The histidine triad nucleotide-binding protein considered here, a bacterial target, offers an antibody a chemically mixed surface. Isoleucines and prolines lie beside charged side chains and exposed loop backbone, so a binder must cover nonpolar patches while satisfying the polar groups between them. The structures described below are computed, and so is every effect on binding, which reflects how a structure prediction model judges the interface rather than any measurement.

The target has the sequence: MCDCIFCKIVKGDIPSPRLYEDENFIVIRDINPLCKVHDLIITKKHIKSVNEIEKEDEKVFASLFTVAKKIAALENMSESGYRVVVNSGKDSGQAVPHFHAHVLGGEDLKGKLQGM

The starting antibody Fv has the sequences: VH: QVQLVQSGGEVKKPGASVKVSCKASGYTSTLYYDSWVRQAPGQGLEWMGWIDPKMGNTNYEQKFQGRVTMTTDTSTGTAYMELRSLTSDDTAVYYCARAESLVVSSSSGEPIIVWGQGTTVTVSS VL: DIQLTQSPDSLAVSLGERATINCKSSQSLYYSYYNKNFLAWYQQKPGQPPKLLIYWASRRDSGVPDRFSGSGSGTDFTLTISSLQAEDVAVYYCQQFADSPFTFGGGTKVDIK

Predicted complex (target, then binder):
Amino acid sequence: MCDCIFCKIVKGDIPSPRLYEDENFIVIRDINPLCKVHDLIITKKHIKSVNEIEKEDEKVFASLFTVAKKIAALENMSESGYRVVVNSGKDSGQAVPHFHAHVLGGEDLKGKLQGM
Amino acid sequence: QVQLVQSGGEVKKPGASVKVSCKASGYTSTLYYDSWVRQAPGQGLEWMGWIDPKMGNTNYEQKFQGRVTMTTDTSTGTAYMELRSLTSDDTAVYYCARAESLVVSSSSGEPIIVWGQGTTVTVSS
Amino acid sequence: DIQLTQSPDSLAVSLGERATINCKSSQSLYYSYYNKNFLAWYQQKPGQPPKLLIYWASRRDSGVPDRFSGSGSGTDFTLTISSLQAEDVAVYYCQQFADSPFTFGGGTKVDIK
């Protein structure tokens, strides 16, 4: 859906300063963070979920974790550690039907973020 | 503590251009966008556009498309708004405003939106 | 474009009394993912830039007195000054951040009766 909130953010119709951008992704901070650092890696292409990834989309995702690594460095979490989470579908808690990965850290996460 | 300091007022003739600067001091965050807003004498606030200085993305209000250019000089921390083909209808106070990401917590006590002092542009024949 | 209609255009209120300002949006400003309404309120005194009072419709900015409160959701929003002080004489504006262009309401002038 081109009308989802992440599509609007990718198009620049809703301002959200971009921590990072390349040809395939933008990265923004979540306005409702679950921990000290909560960033979202969002595909520029509207791909609804992991289940909607097609063969031709594989090159989009080739750099997902190198982007996450760059984001962790920018947030000063390379040494302390971080969690990368992708939710797919209702039971995972995916609230926006547009692929996004969470980068979480900046504090001790062990035993936290239940229901993420 | 963030302060936005704008360039001084200007008097211009119709058809000229004006370039207003907005320099941030005391600011270390890289996650923000700058907006430009104007106010004609005795009138309300009119949004002109915004720029993401890190990525260079811009979004302009339709009436200013083709006449406005917003830029940033990252080496000096200065934002610029240039308005071309001025008419008397462009007489206004021009403000820059810096907004942090919508996801930034206000628990730090910093304002979410900081405004410059304004720059008066007078267009007279 | 989202249009914001403020009412009234002006009002006069006795010191210590309640002032109520309304802002009505042509479209919903609510995003369920964030559980937030993308609306802000500003105060502007003569010769000064606008000053942020309220964001996300109801969250008071740091240093803003408790007498200022924001309420509402979706399309209907209210700024309330519970006990008007002399320093509250100003023009008040709402602004939406839900969709570009990020329009302002027309303003409401508040005076002492």

Residues are numbered sequentially along each chain, not by an antibody scheme. Binder residues are labelled VH or VL, and unlabelled residues belong to the target. Each trial is built on and compared with the reference, the best design so far, which is initially the starting Fv.

The first trial combines VH asparagine 57 to serine with VL serine 100 to glutamate. VH Asn57, in CDR-H2, only grazes the target's Arg18 and Glu21, while VL Ser100, in CDR-L3, rests against Asp13 and shares a backbone hydrogen bond with it. The pair is predicted to underperform the reference by a wide margin, and no reliable pose emerges. A glutamate beside Asp13 would plausibly bring both crowding and charge repulsion, but the two substitutions cannot be separated.

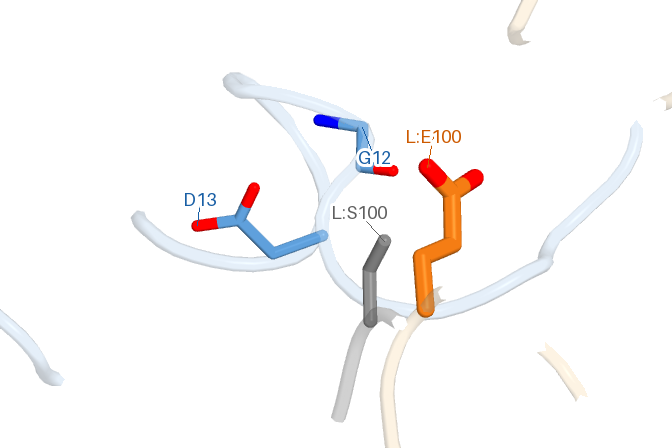
VL serine 100 to glutamate is shown beside the target's Gly12 and Asp13, with the old side chain in gray, the new one in orange and target residues in blue. Each close-up shows one of several predicted models, with close polar atoms joined by dashes; only those that persist from model to model count as bonds in the text.

The second trial changes VH valine 103 to leucine in CDR-H3, where the valine lies against Arg29 and Ile31. The variant is expected to keep about the same affinity, so the reference stands. The leucine makes only marginal contact with Arg29, which suggests that the valine's packing contributes little.

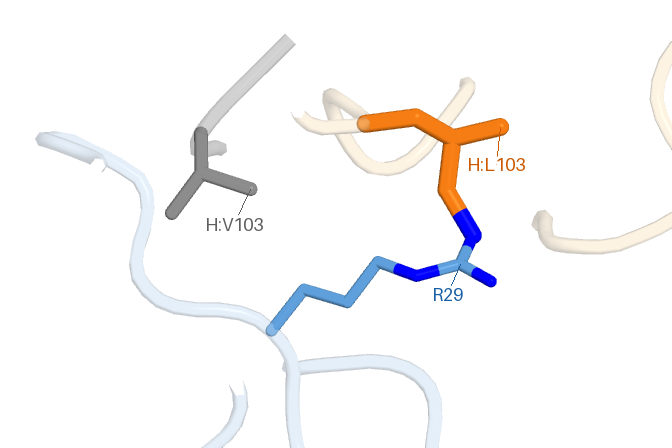
VH valine 103 to leucine is shown near the target's Arg29, with the old binder laid onto the new pose.

The third trial pairs VL lysine 36 to arginine with VL aspartate 99 to glutamate. VL Lys36, in CDR-L1, packs against Ile31 and hydrogen-bonds to Asn32; VL Asp99, in CDR-L3, lies near the similarly charged Asp13. Of the two designs, the better predicted binder is the reference. The variant cannot be placed on the target with confidence. Both substitutions preserve charge while enlarging the side chain, so size or geometry may matter at one or both positions.

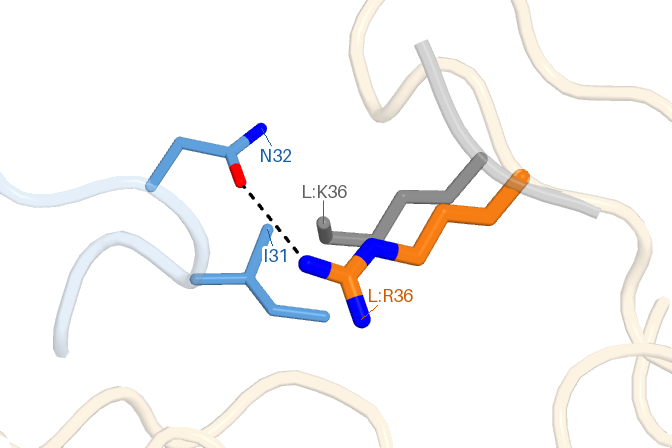
VL lysine 36 to arginine is shown with the target's Ile31 and Asn32.

In the fourth trial, VL tyrosine 34 to phenylalanine removes the hydroxyl from a CDR-L1 residue that contacts Ile5 and Ile31 and hydrogen-bonds through its backbone to Asn32. The substitution is computed to be roughly neutral for binding and is not retained. Phenylalanine preserves these interactions and also reaches Ile9, although VL Lys36 loses its packing on Ile31. The hydroxyl appears dispensable, as befits a ring lying among isoleucines.

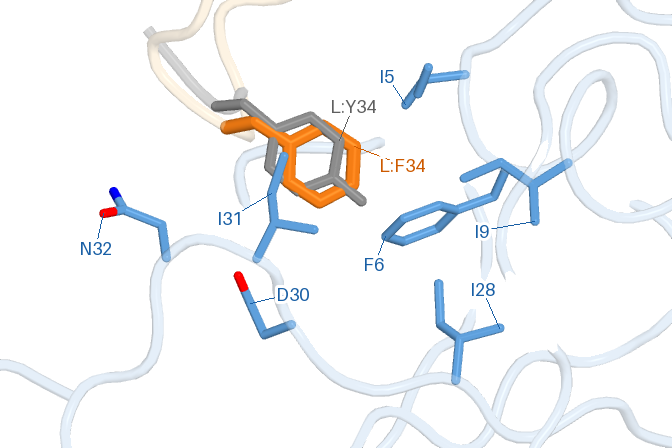
VL tyrosine 34 to phenylalanine is shown among target residues including Ile5, Ile9, Ile31 and Asn32.

The fifth trial changes VL tyrosine 34 to arginine, replacing the same ring that lies against Ile5 and Ile31. For predicted binding, this is severely harmful, and the model settles on no dependable pose. Read alongside the phenylalanine variant, the result suggests that this patch needs a nonpolar face and offers a charged guanidinium group little compensation for shedding its water.

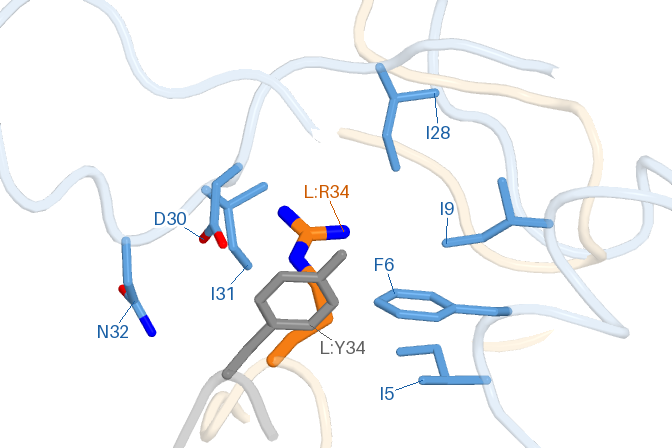
VL tyrosine 34 to arginine is shown near the target's Ile5, Ile9, Ile31 and Asn32, with the variant laid onto the earlier design's pose.

The sixth trial, VH tyrosine 33 to alanine, truncates a CDR-H1 side chain that covers Pro15 and Pro17. This variant is predicted to bind the target about as well as the reference, which remains unchanged. The alanine merely brushes Pro17. Aromatic rings often stack favorably on prolines, and the contacts do not explain why losing this one costs so little.

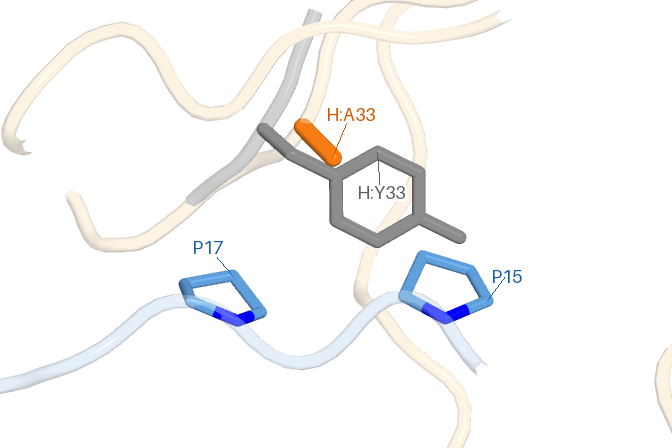
VH tyrosine 33 to alanine is shown with the target's Pro15 and Pro17.

The seventh trial changes VL tyrosine 31 to arginine in CDR-L1, where the tyrosine packs against Ile5 and Ile14 and hydrogen-bonds to Lys8. In the prediction, the variant underperforms the reference and yields no trustworthy pose. Arginine probably suits neither role of the tyrosine, since it covers the isoleucines poorly and brings a positive charge toward Lys8.

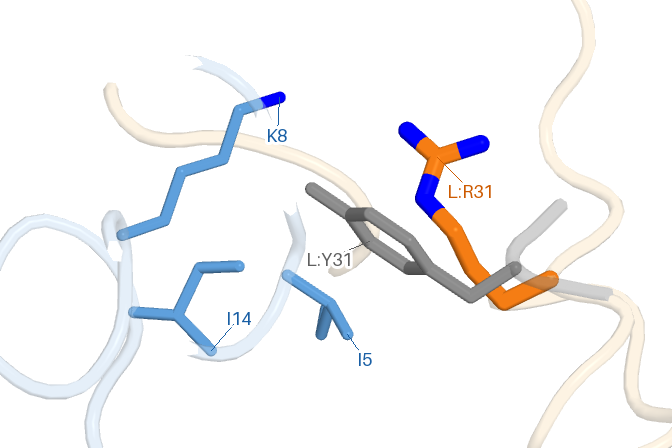
VL tyrosine 31 to arginine is shown with the target's Ile5, Lys8 and Ile14.

The eighth trial changes VH tryptophan 50 to tyrosine in CDR-H2, where the indole rests on Gly12 and Pro15. The variant gains predicted affinity and becomes the reference. Tyrosine keeps both contacts and adds a hydrogen bond to the backbone of Gly12, while VH Ser101 loses its contact with Pro17. The likely advantage is that one side chain now both covers the proline and satisfies an exposed backbone group.

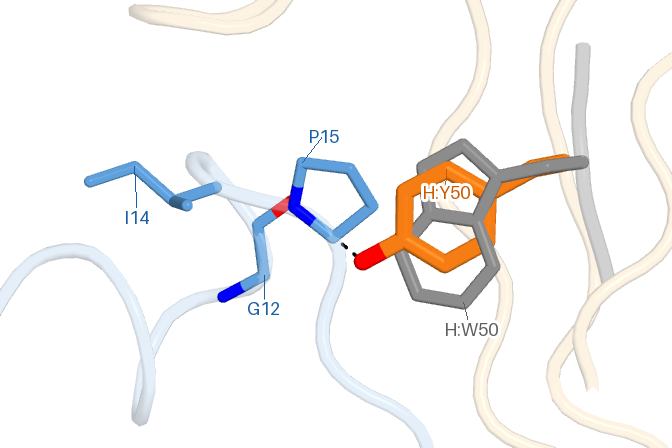
VH tryptophan 50 to tyrosine is shown with the target's Gly12, Ile14 and Pro15.

The ninth trial, VL aspartate 99 to glutamine, removes the negative charge that sits close to Asp13. Between this variant and the reference, the model favors the reference. The glutamine forms a hydrogen bond to Lys8, but VL Phe38 no longer packs against Ile14. Relieving an apparent repulsion is evidently not enough: the charge may be useful near Lys8, or a longer side chain may disturb nearby packing. The latter would also fit the glutamate of the third trial, although that was not tested alone.

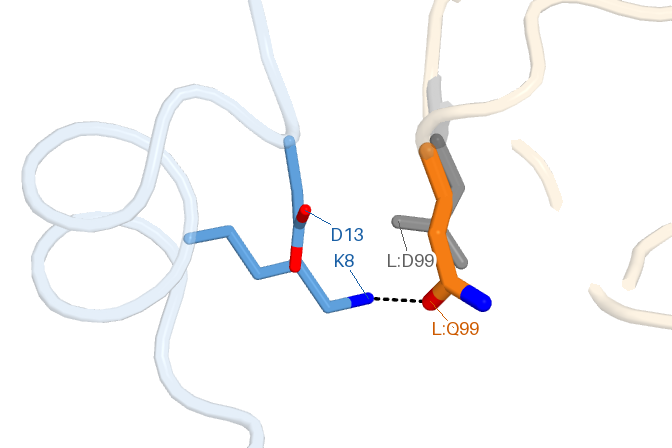
VL aspartate 99 to glutamine is shown with the target's Lys8 and Asp13.

The tenth trial combines VH methionine 55 to tyrosine with VH valine 104 to glycine. In the reference, VH Met55 of CDR-H2 lies against Arg18, Tyr20 and Glu21, whereas VH Val104 of CDR-H3 has no persistent target contact. Together the substitutions are computed to be strongly favorable for binding, and both pass into the new reference. The tyrosine packs against Tyr20 and Glu21 and hydrogen-bonds to the Glu21 backbone, while the glycine makes no lasting contact. A rigid ring with a polar tip may suit this strand better than flexible methionine, but glycine could also help by altering the CDR-H3 conformation, so neither can be credited alone.

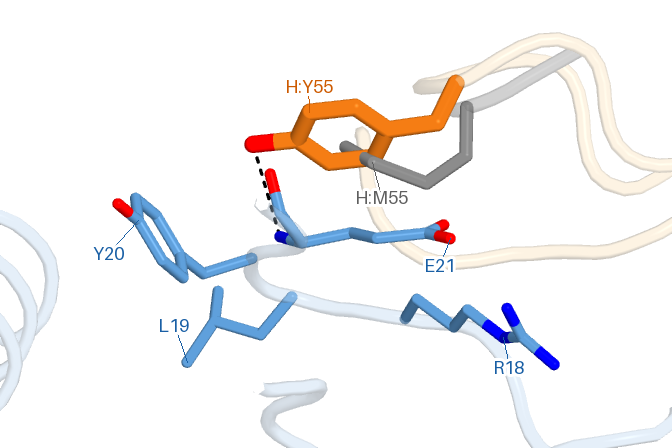
VH methionine 55 to tyrosine is shown with the target's Arg18, Leu19, Tyr20 and Glu21.

The eleventh trial changes VH alanine 99 to asparagine, at a CDR-H3 position without steady contact with the target. The change is inconsequential for predicted binding and is not carried forward. The asparagine likewise stays clear of the target, which probably explains the tolerance. Elsewhere, VL Tyr33 gains packing against Asp30 without evident benefit.

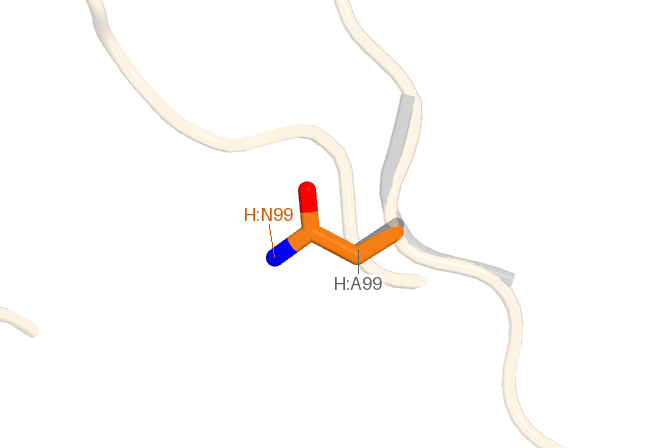
VH alanine 99 to asparagine is shown, with no target residue close enough to be drawn.

The twelfth trial, VL asparagine 35 to arginine, alters a CDR-L1 residue that just reaches Asn32. The variant is expected to bind about as well as the reference, which is kept. The arginine's contact with Asn32 is equally slight. Unlike the positions of VL Tyr31 and VL Tyr34, this one seems peripheral enough to accommodate a long, charged side chain.

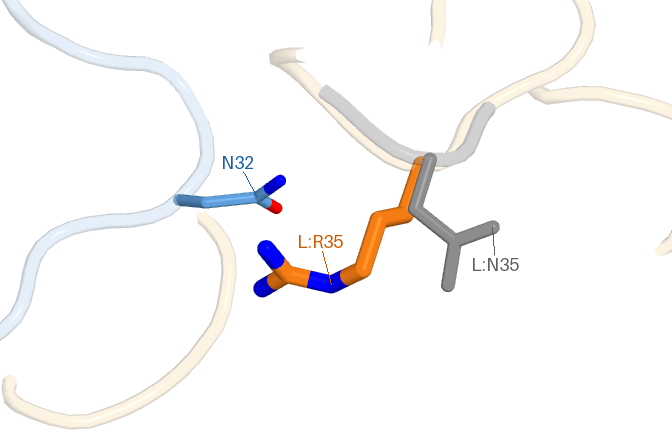
VL asparagine 35 to arginine is shown beside the target's Asn32.

The thirteenth trial changes VH aspartate 52 to proline in CDR-H2, where the aspartate hydrogen-bonds to the backbone of Arg18. The variant's computed standing falls below that of the reference. Proline makes no stable target contact, and its neighbors rearrange: VH Lys54 loses its packing and hydrogen bond with Leu19, and VH Asn57 loses a hydrogen bond to Glu21. New contacts from VH Tyr55 to Arg18 and Leu19, and a backbone hydrogen bond from VH Gly56 to Glu21, do not compensate. The aspartate probably helps align the loop, a role that a rigid residue with no polar side chain cannot fill.

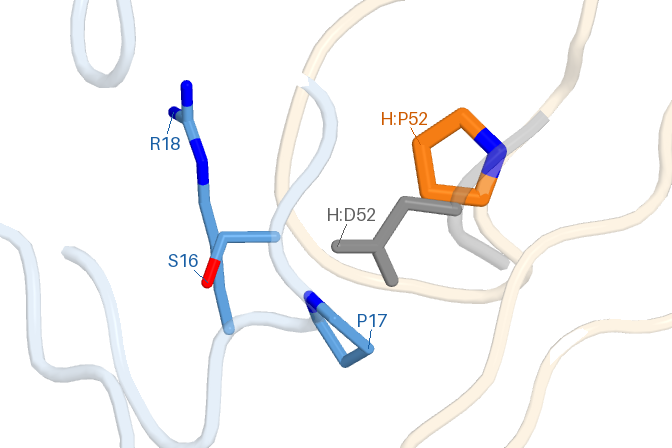
VH aspartate 52 to proline is shown with the target's Ser16, Pro17 and Arg18.

The fourteenth trial changes VH tyrosine 32 to lysine in CDR-H1, where the tyrosine has only glancing contact with Pro17. The variant loses predicted affinity and is set aside. Lysine touches Pro17 just as lightly, while VH Lys54 loses its packing on Leu19. The direct contacts do not account for the loss, though the ring may support the surrounding loops.

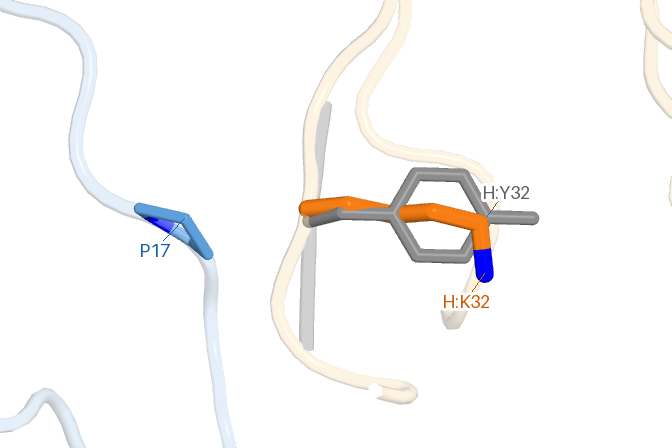
VH tyrosine 32 to lysine is shown near the target's Pro17.

The fifteenth trial changes VL phenylalanine 102 to leucine in CDR-L3, where the ring contacts Asp13, Ile14 and Pro15. Of the two designs, the better predicted binder is the variant, which becomes the reference. Leucine touches only Pro15, but VL Asp99 gains a salt bridge with Lys8 and VL Ser100 gains a further hydrogen bond to the Asp13 backbone. The smaller side chain may let the loop settle into better polar interactions.

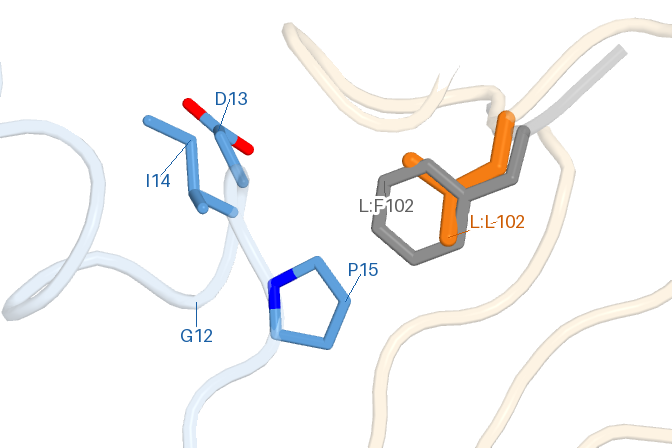
VL phenylalanine 102 to leucine is shown with the target's Gly12, Asp13, Ile14 and Pro15.

The best design overall carries VH tryptophan 50 to tyrosine, VH methionine 55 to tyrosine, VH valine 104 to glycine and VL phenylalanine 102 to leucine. Its interface is modelled with confidence, and it is predicted to bind far better than the starting Fv.

Its sequences are: VH: QVQLVQSGGEVKKPGASVKVSCKASGYTSTLYYDSWVRQAPGQGLEWMGYIDPKYGNTNYEQKFQGRVTMTTDTSTGTAYMELRSLTSDDTAVYYCARAESLVGSSSSGEPIIVWGQGTTVTVSS VL: DIQLTQSPDSLAVSLGERATINCKSSQSLYYSYYNKNFLAWYQQKPGQPPKLLIYWASRRDSGVPDRFSGSGSGTDFTLTISSLQAEDVAVYYCQQFADSPLTFGGGTKVDIK

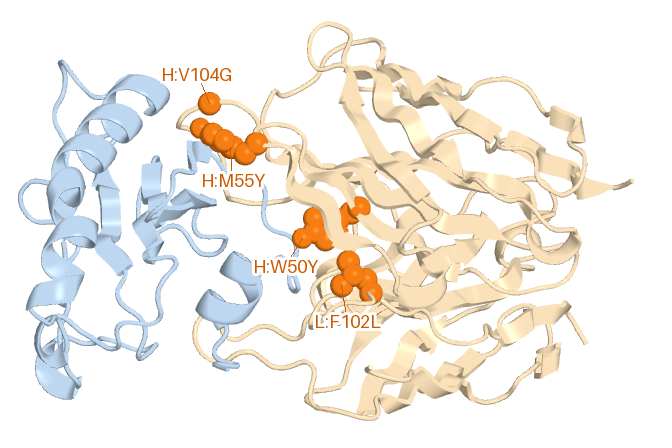
The whole final complex is shown with the target in pale blue, the binder in pale orange and the side chains that differ from the start as orange spheres.

For this target, the predictions favor aromatic cover of the isoleucines together with hydrogen bonds to exposed backbone. In CDR-L1, that means tyrosine at VL 31, between Ile5, Ile14 and Lys8, and tyrosine or phenylalanine at VL 34, against Ile5 and Ile31. In CDR-H2, it means tyrosine at VH 50 for Gly12 and Pro15, aspartate at VH 52 for the Arg18 backbone, and tyrosine at VH 55 against Tyr20 and Glu21, the last supported only in combination with glycine at VH 104. In CDR-L3, leucine is preferred to phenylalanine at VL 102, alongside aspartate at VL 99 facing Lys8 and serine at VL 100 against Asp13.

The predictions disfavor arginine at VL 31 or VL 34, proline at VH 52, lysine at VH 32 and glutamine at VL 99, and, less specifically, the paired substitutions that enlarge VL 36 and VL 99 or alter VH 57 and VL 100. By contrast, VH 33, VH 99, VH 103 and VL 35 each tolerate the one replacement tried. A contact is thus not valuable merely because it exists, and a substitution is best judged by what it does to its neighbors as well as by what it touches.